Designing a minibinder against an Arcobacter YchJ-like protein

The target is the YchJ-like middle NTF2-like domain-containing protein from Arcobacter.

Target sequence, which may be one domain of the protein: MAYNEHAACPCGSKKSYKNCCKIFHEGKYPQTAVELMKSRFSAFVVGNIDYIISTTHEDNIEYSENKSKWREDLQNVISSNDFYSLEILDFIDGKEESYVTFKVGIKQRGLDVSFTEKSKFLKIDGKWLYRSGEFLDD

Starting minibinder: MTEEEKEEIARRAAELVKEGLEAGAEPDEIVDAVEELLEENDFFGHLNYMMALFLHLLRRALREYRAAQ

Predicted structure:
């Protein structure tokens, strides 16, 4: 079943998905790394695998030229996890390089495996892309 | 890798954790041993992010266990 576009956006903005992250999933580019990060989290919730792939920097350790295998792996991640919340803790906006620190609420088979990540984003040809992440102790 | 092979590697990882705790090893030592086991057996394949997340969560759990001693 498709995600209800009139439901609250998974990113926590208090807007509907239709009026929030769906705009980016349908082709508008995020203007900040925070917008990109939020829209990627929403993509994991709604299952928009193409968006996750297309917003991953080619030097990211997860980047794969084998797109069919990469899609299969992402499908397994999405189907195995309940991404239930997102909290932005900090961000550093740069012109070509930005950082966002966030906490993901996530459950796997009922076990809460929530974590905090500081992510690096790079702006390439006017587009923000996810470059890498570092897991933080809380 | 077959499900049977994954279960065997997971069992060996659990043994490393148990043995490390009994020997008084530090959390980082135990995580390093588990990481080596998983890498040697290609347990996560090319899911590098998921491996890093698993090791992070294991380290966190071990530190919490030690703090509760």
């Amino acid at each position: 079943m498709a995600y209800n576009e009139h439901a609250a956006c998974p990113c926590g903005s208090k807007k509907s998905y239709k009026n929030c992250c769906k705009i980016f999933h349908e082709g508008k580019y995020p203007q900040t790394a925070v917008e990109l990060m939020k829209s990627r989290f929403s993509a994991f919730v709604v299952g928009n695998i193409d968006y996750i792939i297309s917003t991953t920097h080619e030097d990211n350790i997860e980047y794969s030229e084998n797109k069919s295998k990469w899609r299969e792996d992402l499908q397994n991640v999405i189907s195995s996890n309940d991404f239930y919340s997102l909290e932005i803790l900090d961000f550093i906006d740069g012109k070509e390089e930005s950082y966002v620190t966030f906490k993901v609420g996530i459950k796997q088979r009922g076990l809460d495996v929530s974590f905090t990540e500081k992510s690096k984003f790079l702006k390439i040809d006017g587009k923000w892309l996810y470059r890498s992440g570092e897991f933080l102790d809380d | 890798m077959t499900e049977e092979e994954k279960e065997e590697i997971a069992r060996r990882a659990a043994e490393l954790v148990k043995e490390g705790l009994e020997a008084g090893a530090e959390p980082d030592e135990i995580v390093d041993a588990v990481e080596e086991l998983l890498e040697e057996n290609d347990f996560f394949g090319h899911l590098n992010y998921m491996m890093a997340l698993f090791l992070h969560l294991l380290r966190r759990a071990l530190r919490e266990y030690r703090a509760a001693q």

Every structure and binding effect described here is a computed prediction, and none has been measured.

Trial 1 makes three mutations in the starting binder: Pro27→Asp, His46→Gln and Asn48→Lys. Pro27, in helix 2, has no steady contact with the target. His46, in the loop before helix 3, rests against target Lys69. Asn48 opens helix 3, touching target Ile61 and making a backbone hydrogen bond to target Glu62. Computed binding goes up, and this design becomes the incumbent, the best so far and the basis for further mutations.

Gln46 keeps the Lys69 contact and adds hydrogen bonds to target Ser64 and, through the backbone, Asp73. Lys48 does what asparagine did. Elsewhere, binder Glu3 gains a salt bridge with target Arg109, and binder Leu47 reaches target Leu74. A better-seated loop may explain the gain, though no single mutation can be credited.

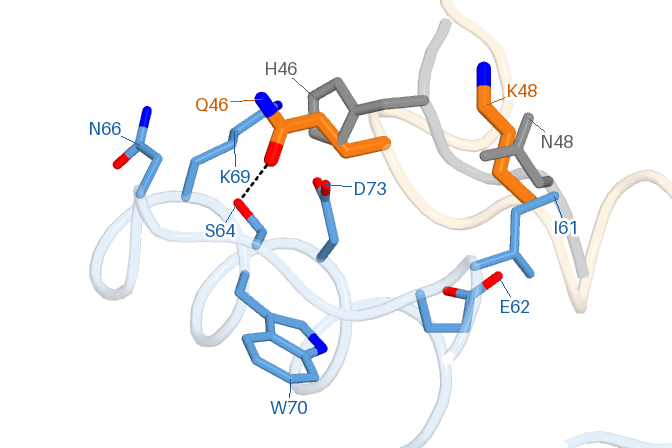
His46→Gln and Asn48→Lys near target Ile61, Glu62, Ser64, Lys69 and Asp73, with old side chains gray, new ones orange and target residues blue. Here and below, any dashes link polar atoms that lie close in one sampled model; the description keeps to bonds found in a majority of the models.

Trial 2 combines Glu3→Asp and Lys6→Asn in helix 1 with Phe44→Lys in the loop. Glu3 pairs with target Arg109, Lys6 grazes target Asn76 and Ser80, and Phe44 brushes target Asp73. The variant is a poorer predicted binder and is dropped. None of the new residues holds a steady contact, and binder Gln46 loses its hold on target Ser64, Lys69 and Asp73. Aspartate keeps the charge at position 3 but may be too short for the salt bridge.

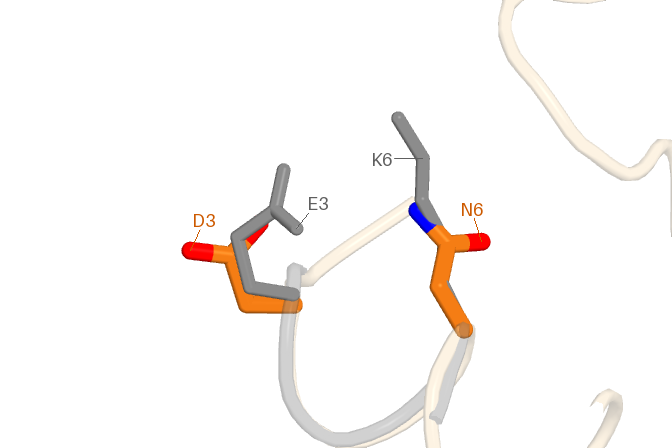
Glu3→Asp and Lys6→Asn, with the old binder laid onto the new pose.

Trial 3 tries Asp42→Asn and Leu55→Ala. Asp42, in the loop, lightly touches target Lys69, while Leu55, in helix 3, has no lasting target contact. Predicted affinity rises, and both mutations join the incumbent. The new residues engage the target no more than the old ones, and binder Gln46 even loses its hydrogen bond to target Ser64, so the contacts do not explain the gain.

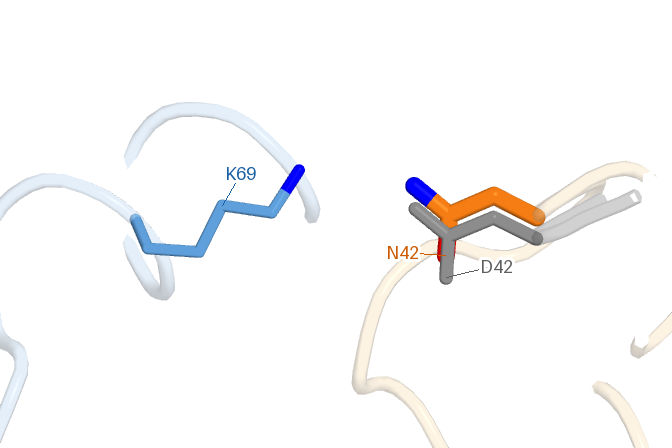
Asp42→Asn beside target Lys69.

Trial 4 brings Ala33→Gly, Gln46→His and Lys48→Ser. Ala33, in helix 2, has no steady target partner. Gln46 meets target Lys69 and Asp73, and Lys48 meets target Ile61 and Glu62. Computed binding goes down sharply, so the incumbent stays. His46 trades Lys69 for contacts with target Glu62, Ser64 and Trp70 and bonds further to Asp73, while Ser48 keeps the lysine's contacts. Helix 3 gains some packing, but binder Lys6 loses a hydrogen bond to target Ser80, and binder Leu47 leaves target Leu74. This mixed picture hardly explains so large a fall. One possibility is that the flexible glycine weakens helix 2.

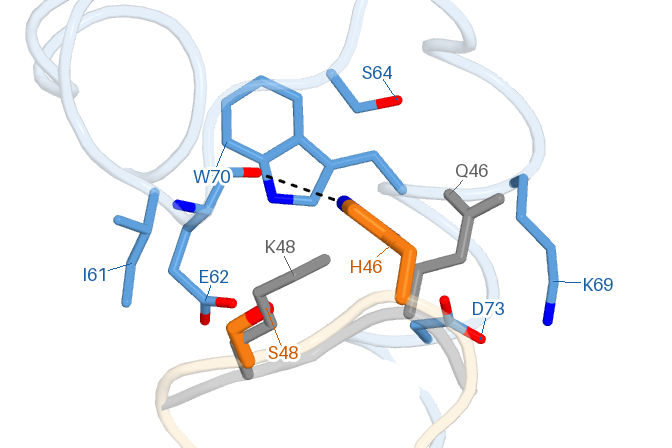
Gln46→His and Lys48→Ser among target Ile61, Glu62, Ser64, Trp70 and Asp73.

Trial 5 introduces Leu47→Ser in the loop, with Met50→Gln and Glu64→Arg in helix 3. Leu47 lies against target Glu62, Asp73, Leu74 and Val77. Met50 also touches Val77, and Glu64 has no steady contact. The set is predicted to stabilize the complex and gives a new incumbent.

Ser47 replaces the leucine's packing with a hydrogen bond to target Glu62, Gln50 still touches Val77, and Arg64 just reaches target Asp138. Binder Leu57 settles against target Val113, while binder Lys6 loses its bond to target Ser80. A small hydroxyl plausibly suits a site flanked by acids better than leucine does, and the charge reversal at position 64 may complement the target's acidic tail.

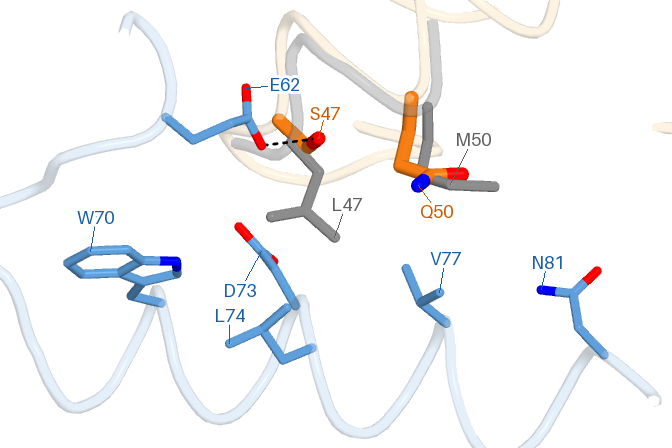
Leu47→Ser and Met50→Gln with target Glu62, Asp73, Leu74 and Val77.

Trial 6 pairs Gly45→Lys with His56→Val. Gly45, in the loop, skims target Lys69 and Asp73. His56, in helix 3, leans on target Phe135 and hydrogen-bonds to the backbone of target Leu136. The pair is computed to be strongly unfavorable and is discarded. The binder can no longer be placed reliably, so its new contacts are unknown. Valine's side chain cannot make the histidine's hydrogen bond, and the loop may also need glycine's flexibility.

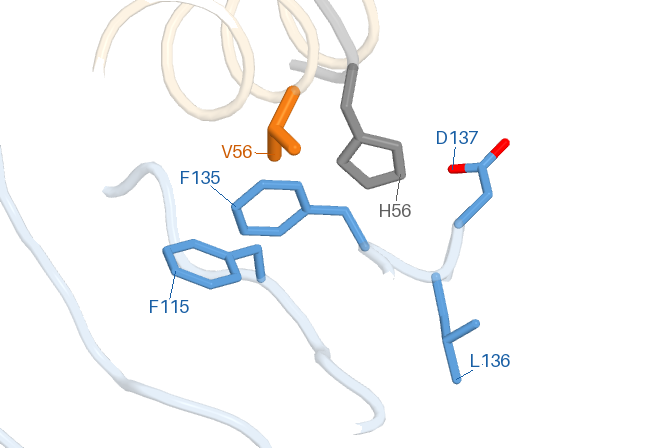
His56→Val near target Phe135 and Leu136.

Trial 7 changes helix 3 with Lys48→Arg, Leu57→Lys and Arg60→Tyr. Lys48 sits at target Ile61 and Glu62, and Leu57 covers target Val113. Arg60 bonds to the backbone of target Ser114 and forms a salt bridge with target Asp138. Predicted affinity falls steeply, and the incumbent stands. No dependable binding arrangement emerges. Likely costs are a charge placed against the nonpolar Val113 and the loss of arginine's pairing with Asp138.

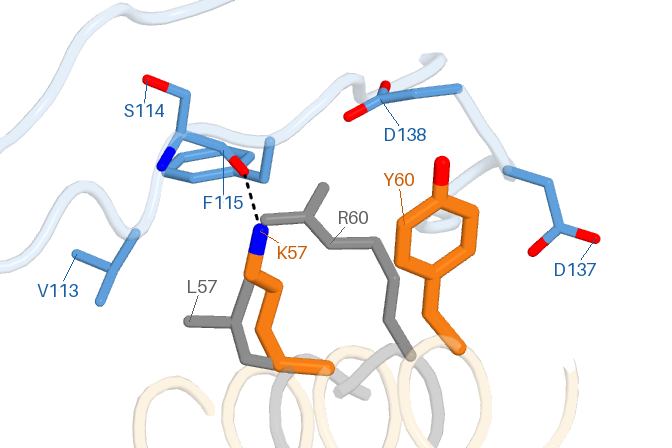
Leu57→Lys and Arg60→Tyr with target Val113, Ser114 and Asp138.

Trial 8 tests Phe44→Leu, Tyr49→Asn and Arg63→Gln. Phe44 only brushes target Asp73. In helix 3, Tyr49 nestles among target Glu62, Glu117 and Phe135, hydrogen-bonding to Glu117 and, by its backbone, to Glu62, while Arg63 forms a salt bridge with target Asp137. The result is a far poorer predicted binder, with no clear position on the target, and it is set aside. Asparagine is probably too small to replace the tyrosine's ring and hydroxyl, and glutamine lacks the charge for a salt bridge.

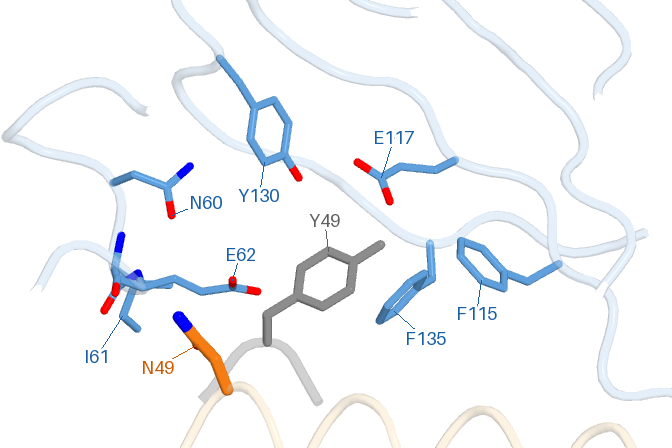
Tyr49→Asn among target Glu62, Phe115, Glu117 and Phe135.

Trial 9 makes Ala33→Gly, Gln46→His and Gln50→Met. Ala33 has no steady target contact, Gln46 engages target Lys69 and Asp73, and Gln50 touches target Val77. Computed binding goes down, leaving the incumbent in place. His46 and Met50, both starting residues, keep the same partners as the glutamines, so the contacts offer no explanation. As in trial 4, glycine might loosen helix 2, but its effect cannot be separated from that of His46.

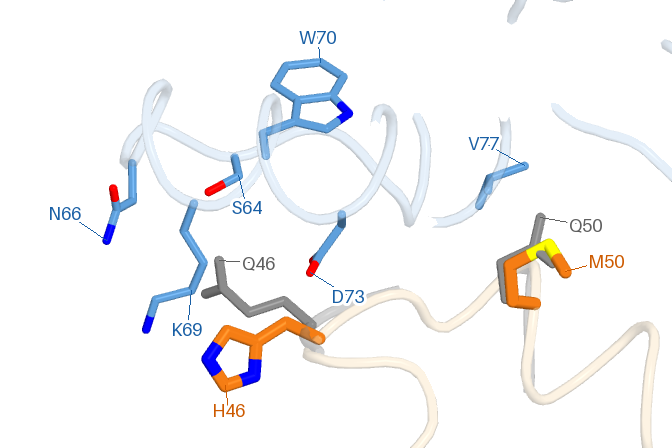
Gln46→His and Gln50→Met with target Lys69, Asp73 and Val77.

Trial 10 applies Leu53→Ile, His56→Asn and Arg64→Lys, all in helix 3. Leu53 sits against target Phe115 and Phe135, His56 meets target Phe135 and Leu136, and Arg64 grazes target Asp138. These mutations are predicted to destabilize the complex greatly and are not kept. The binder's placement becomes uncertain. Isoleucine branches nearer the backbone than leucine and may fit the aromatic patch badly, while asparagine offers Phe135 no ring.

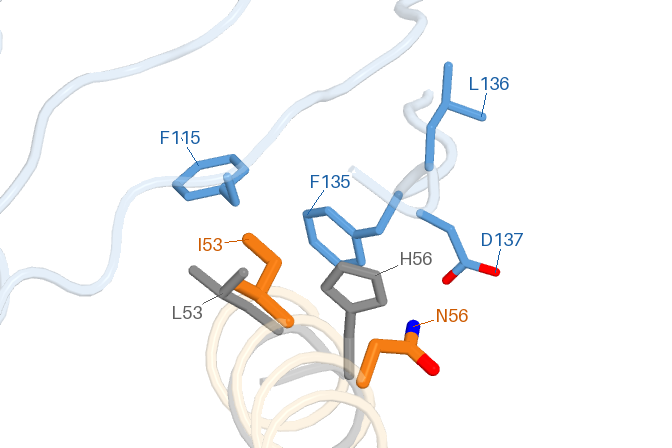
Leu53→Ile and His56→Asn near target Phe115, Phe135 and Leu136, with the variant laid onto the earlier design's pose.

Trial 11 groups Asn42→Leu, Gly45→Pro and Leu57→Lys. Both loop residues lightly touch target Lys69, Gly45 also skims target Asp73, and Leu57 rests on target Val113. Predicted affinity falls a long way, and the incumbent is retained. There is no trustworthy pose to inspect. Lys57 again puts a charge at a nonpolar contact, although proline could also force the loop out of shape.

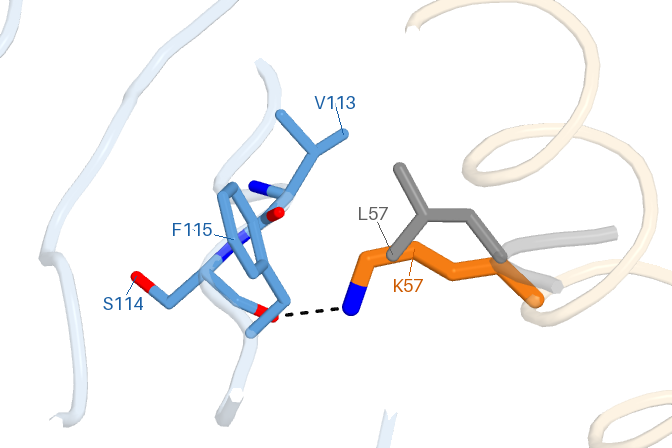
Leu57→Lys beside target Val113, Ser114 and Phe115.

Trial 12 consists of Arg11→Glu and Ala52→Leu. Arg11, in helix 1, has no steady target partner, and Ala52, in helix 3, just reaches target Phe135. Computed binding is essentially unchanged, so neither mutation is adopted. Glu11 also lacks a steady contact, and Leu52 only grazes target Ile61 and Phe135. Position 52 seems to lie at the rim of the interface, where leucine fits but adds little.

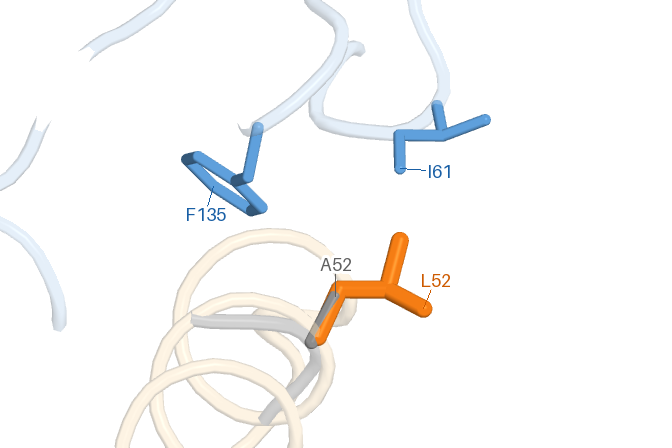
Ala52→Leu near target Ile61 and Phe135.

Trial 13 tries Glu3→Gly and Ser47→Thr. Glu3 makes the salt bridge with target Arg109, and Ser47 hydrogen-bonds to target Glu62. The combination is computed to be unfavorable and is dropped. Thr47 preserves the hydrogen bond, but Gly3 loses the salt bridge, and binder His56 loses its bond to target Leu136. Together with trial 2, this suggests that glutamate is useful at position 3, though neither trial changes it alone.

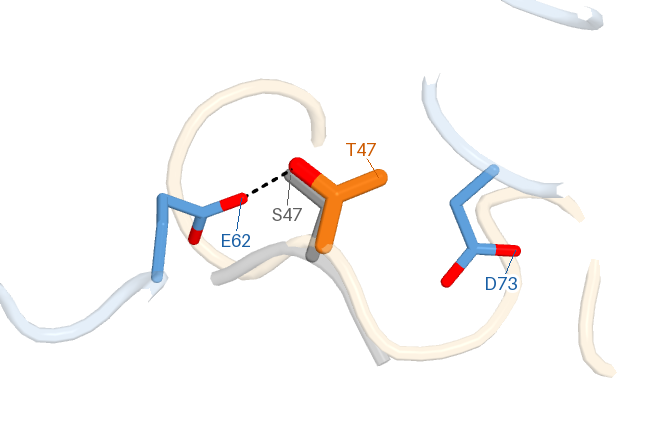
Ser47→Thr with target Glu62 and Asp73.

Trial 14 puts Gln50→Arg, Ala52→Val and Leu53→Phe into helix 3. Gln50 touches target Val77, Ala52 borders target Phe135, and Leu53 lies against both Phe135 and target Phe115. Computed binding goes down heavily, and the variant is rejected. It has no well-defined docking position. All three side chains grow, so crowding is a reasonable guess.

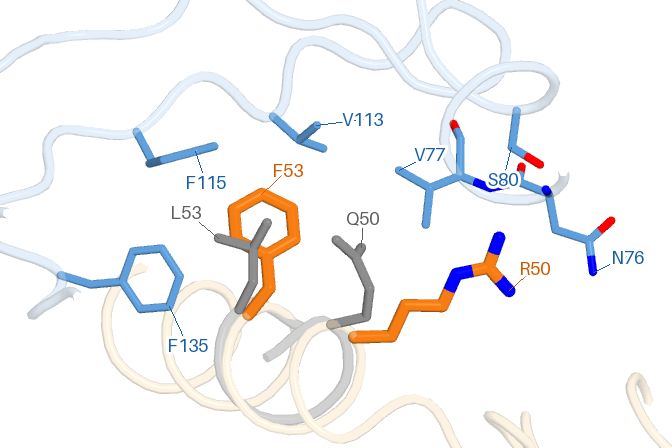
Gln50→Arg and Leu53→Phe near target Val77, Phe115 and Phe135.

Trial 15 couples Leu53→Phe with Arg64→Tyr, replacing the leucine on target Phe115 and Phe135 and the arginine at the edge of target Asp138. This is a much poorer predicted binder, and the incumbent holds. Its pose is unresolved. Phe53 is the mutation shared with trial 14, which hints that a rigid ring is too bulky here despite its aromatic neighbors.

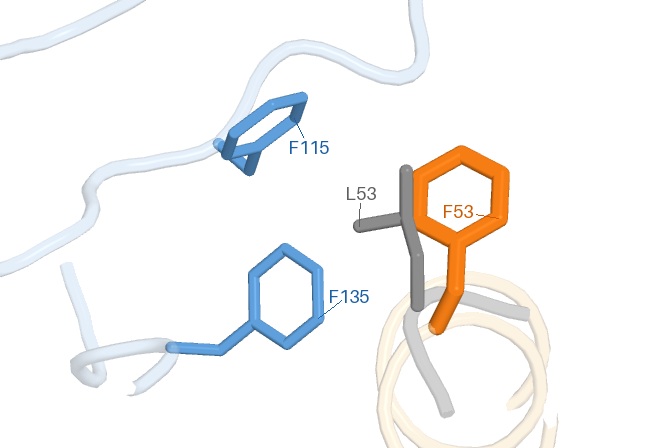
Leu53→Phe beside target Phe115 and Phe135.

Trial 16 makes Ser47→Lys, Ala52→His and Arg63→Ser. Ser47 bonds to target Glu62, Ala52 brushes target Phe135, and Arg63 pairs with target Asp137. Predicted affinity falls markedly, and nothing is carried forward. No reliable contacts can be read. Lysine's charge should suit the acids around position 47, but its length may not, and serine at position 63 cannot keep the salt bridge.

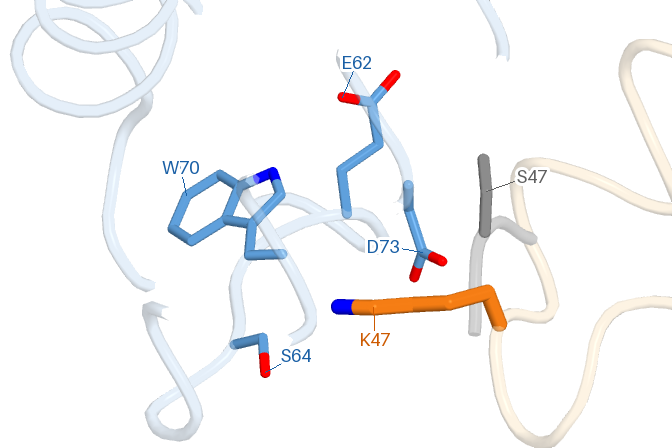
Ser47→Lys among target Glu62, Ser64, Trp70 and Asp73.

Trial 17 introduces Lys48→Ile, Leu53→Met and Arg63→Met. Lys48 contacts target Ile61 and Glu62, Leu53 target Phe115 and Phe135, and Arg63 target Asp137. The set is predicted to destabilize the complex severely and is discarded. The binder finds no convincing seat. Removing two positive charges probably weakens its attraction to this acidic surface, and methionine may not reproduce leucine's fit.

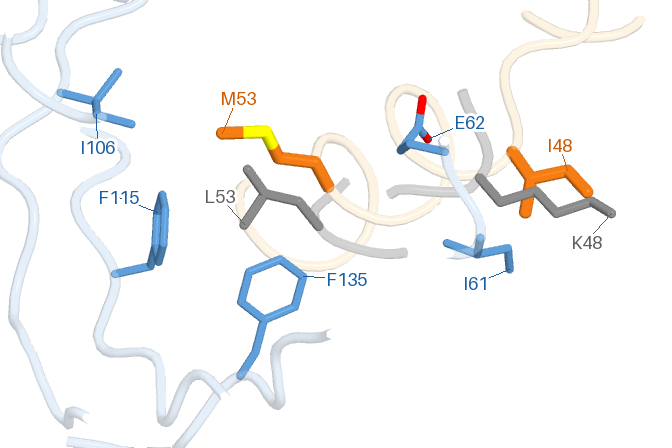
Lys48→Ile and Leu53→Met with target Ile61, Glu62, Phe115 and Phe135.

Trial 18 combines Asp27→Asn in helix 2 with Met51→Leu and Ala52→Pro in helix 3. Neither Asp27 nor Met51 has a steady target contact, and Ala52 only skims target Phe135. The mutations are computed to be highly unfavorable, so the incumbent remains. How the variant would sit is unclear. Since position 52 accepts leucine in trial 12, a likely culprit is proline's disruption of the helix that carries most of the interface.

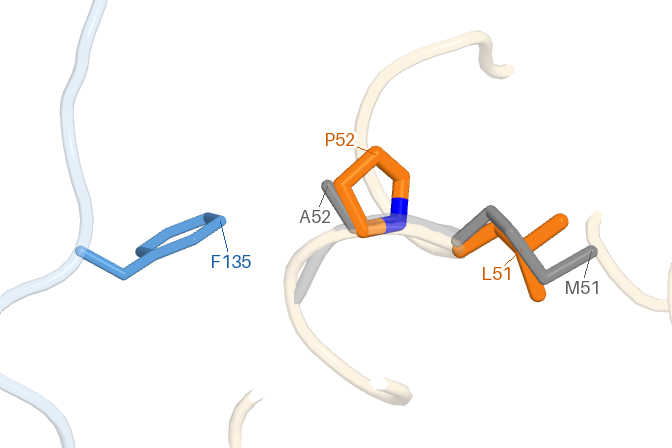
Met51→Leu and Ala52→Pro near target Phe135, with the variant laid onto the earlier design's pose.

Trial 19 tests Gly45→Lys, Gln46→Pro and Arg60→Val. Gly45 grazes target Lys69 and Asp73, Gln46 engages both more firmly, and Arg60 links target Ser114 and Asp138. Computed binding goes down by a wide margin, and the variant is dropped. It yields no credible pose. Both loop mutations restrict the backbone and may distort it, while valine has neither the reach nor the charge of arginine.

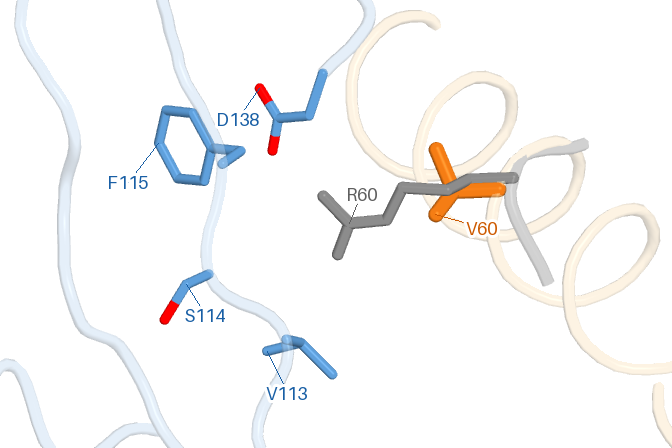
Arg60→Val near target Val113, Ser114 and Asp138.

The best design overall is the incumbent from trial 5, a far better predicted binder than the start, with a confidently modelled interface. It carries Pro27→Asp, Asp42→Asn, His46→Gln, Leu47→Ser, Asn48→Lys, Met50→Gln, Leu55→Ala and Glu64→Arg.

Final sequence: MTEEEKEEIARRAAELVKEGLEAGAEDDEIVDAVEELLEENNFFGQSKYQMALFAHLLRRALRRYRAAQ

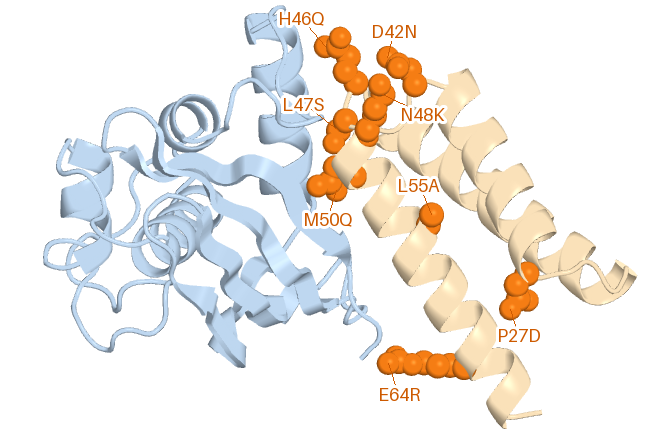
The final complex, with the target pale blue, the binder pale orange and the side chains that differ from the start as orange spheres.

Against this target, the predictions favor a helix with a closely fitted, largely nonpolar center. Binder Tyr49 and His56 supply rings that touch target Phe135 and also hydrogen-bond, to target Glu117 and the Leu136 backbone respectively. Binder Leu53 fits target Phe115 and Phe135, and binder Leu57 covers target Val113. At binder position 50, either glutamine or methionine reaches target Val77.

Around that center, they favor polar and charged partners. Binder Gln46 sits at target Lys69 and Asp73, while a small hydroxyl at position 47 and the backbone at positions 48 and 49 bond to target Glu62. Long charged side chains complete the interface, with binder Arg60 and Arg63 meeting target Asp138 and Asp137, and binder Glu3 meeting target Arg109.

The predictions disfavor designs that reshape binder Leu53, shrink Tyr49 or His56, put a charge at position 57, give up the salt bridges, replace Gly45, or introduce proline into the loop or helix 3. Because every trial changes several residues at once, these preferences are inferred from combinations, and they are firmest where the same pattern recurs.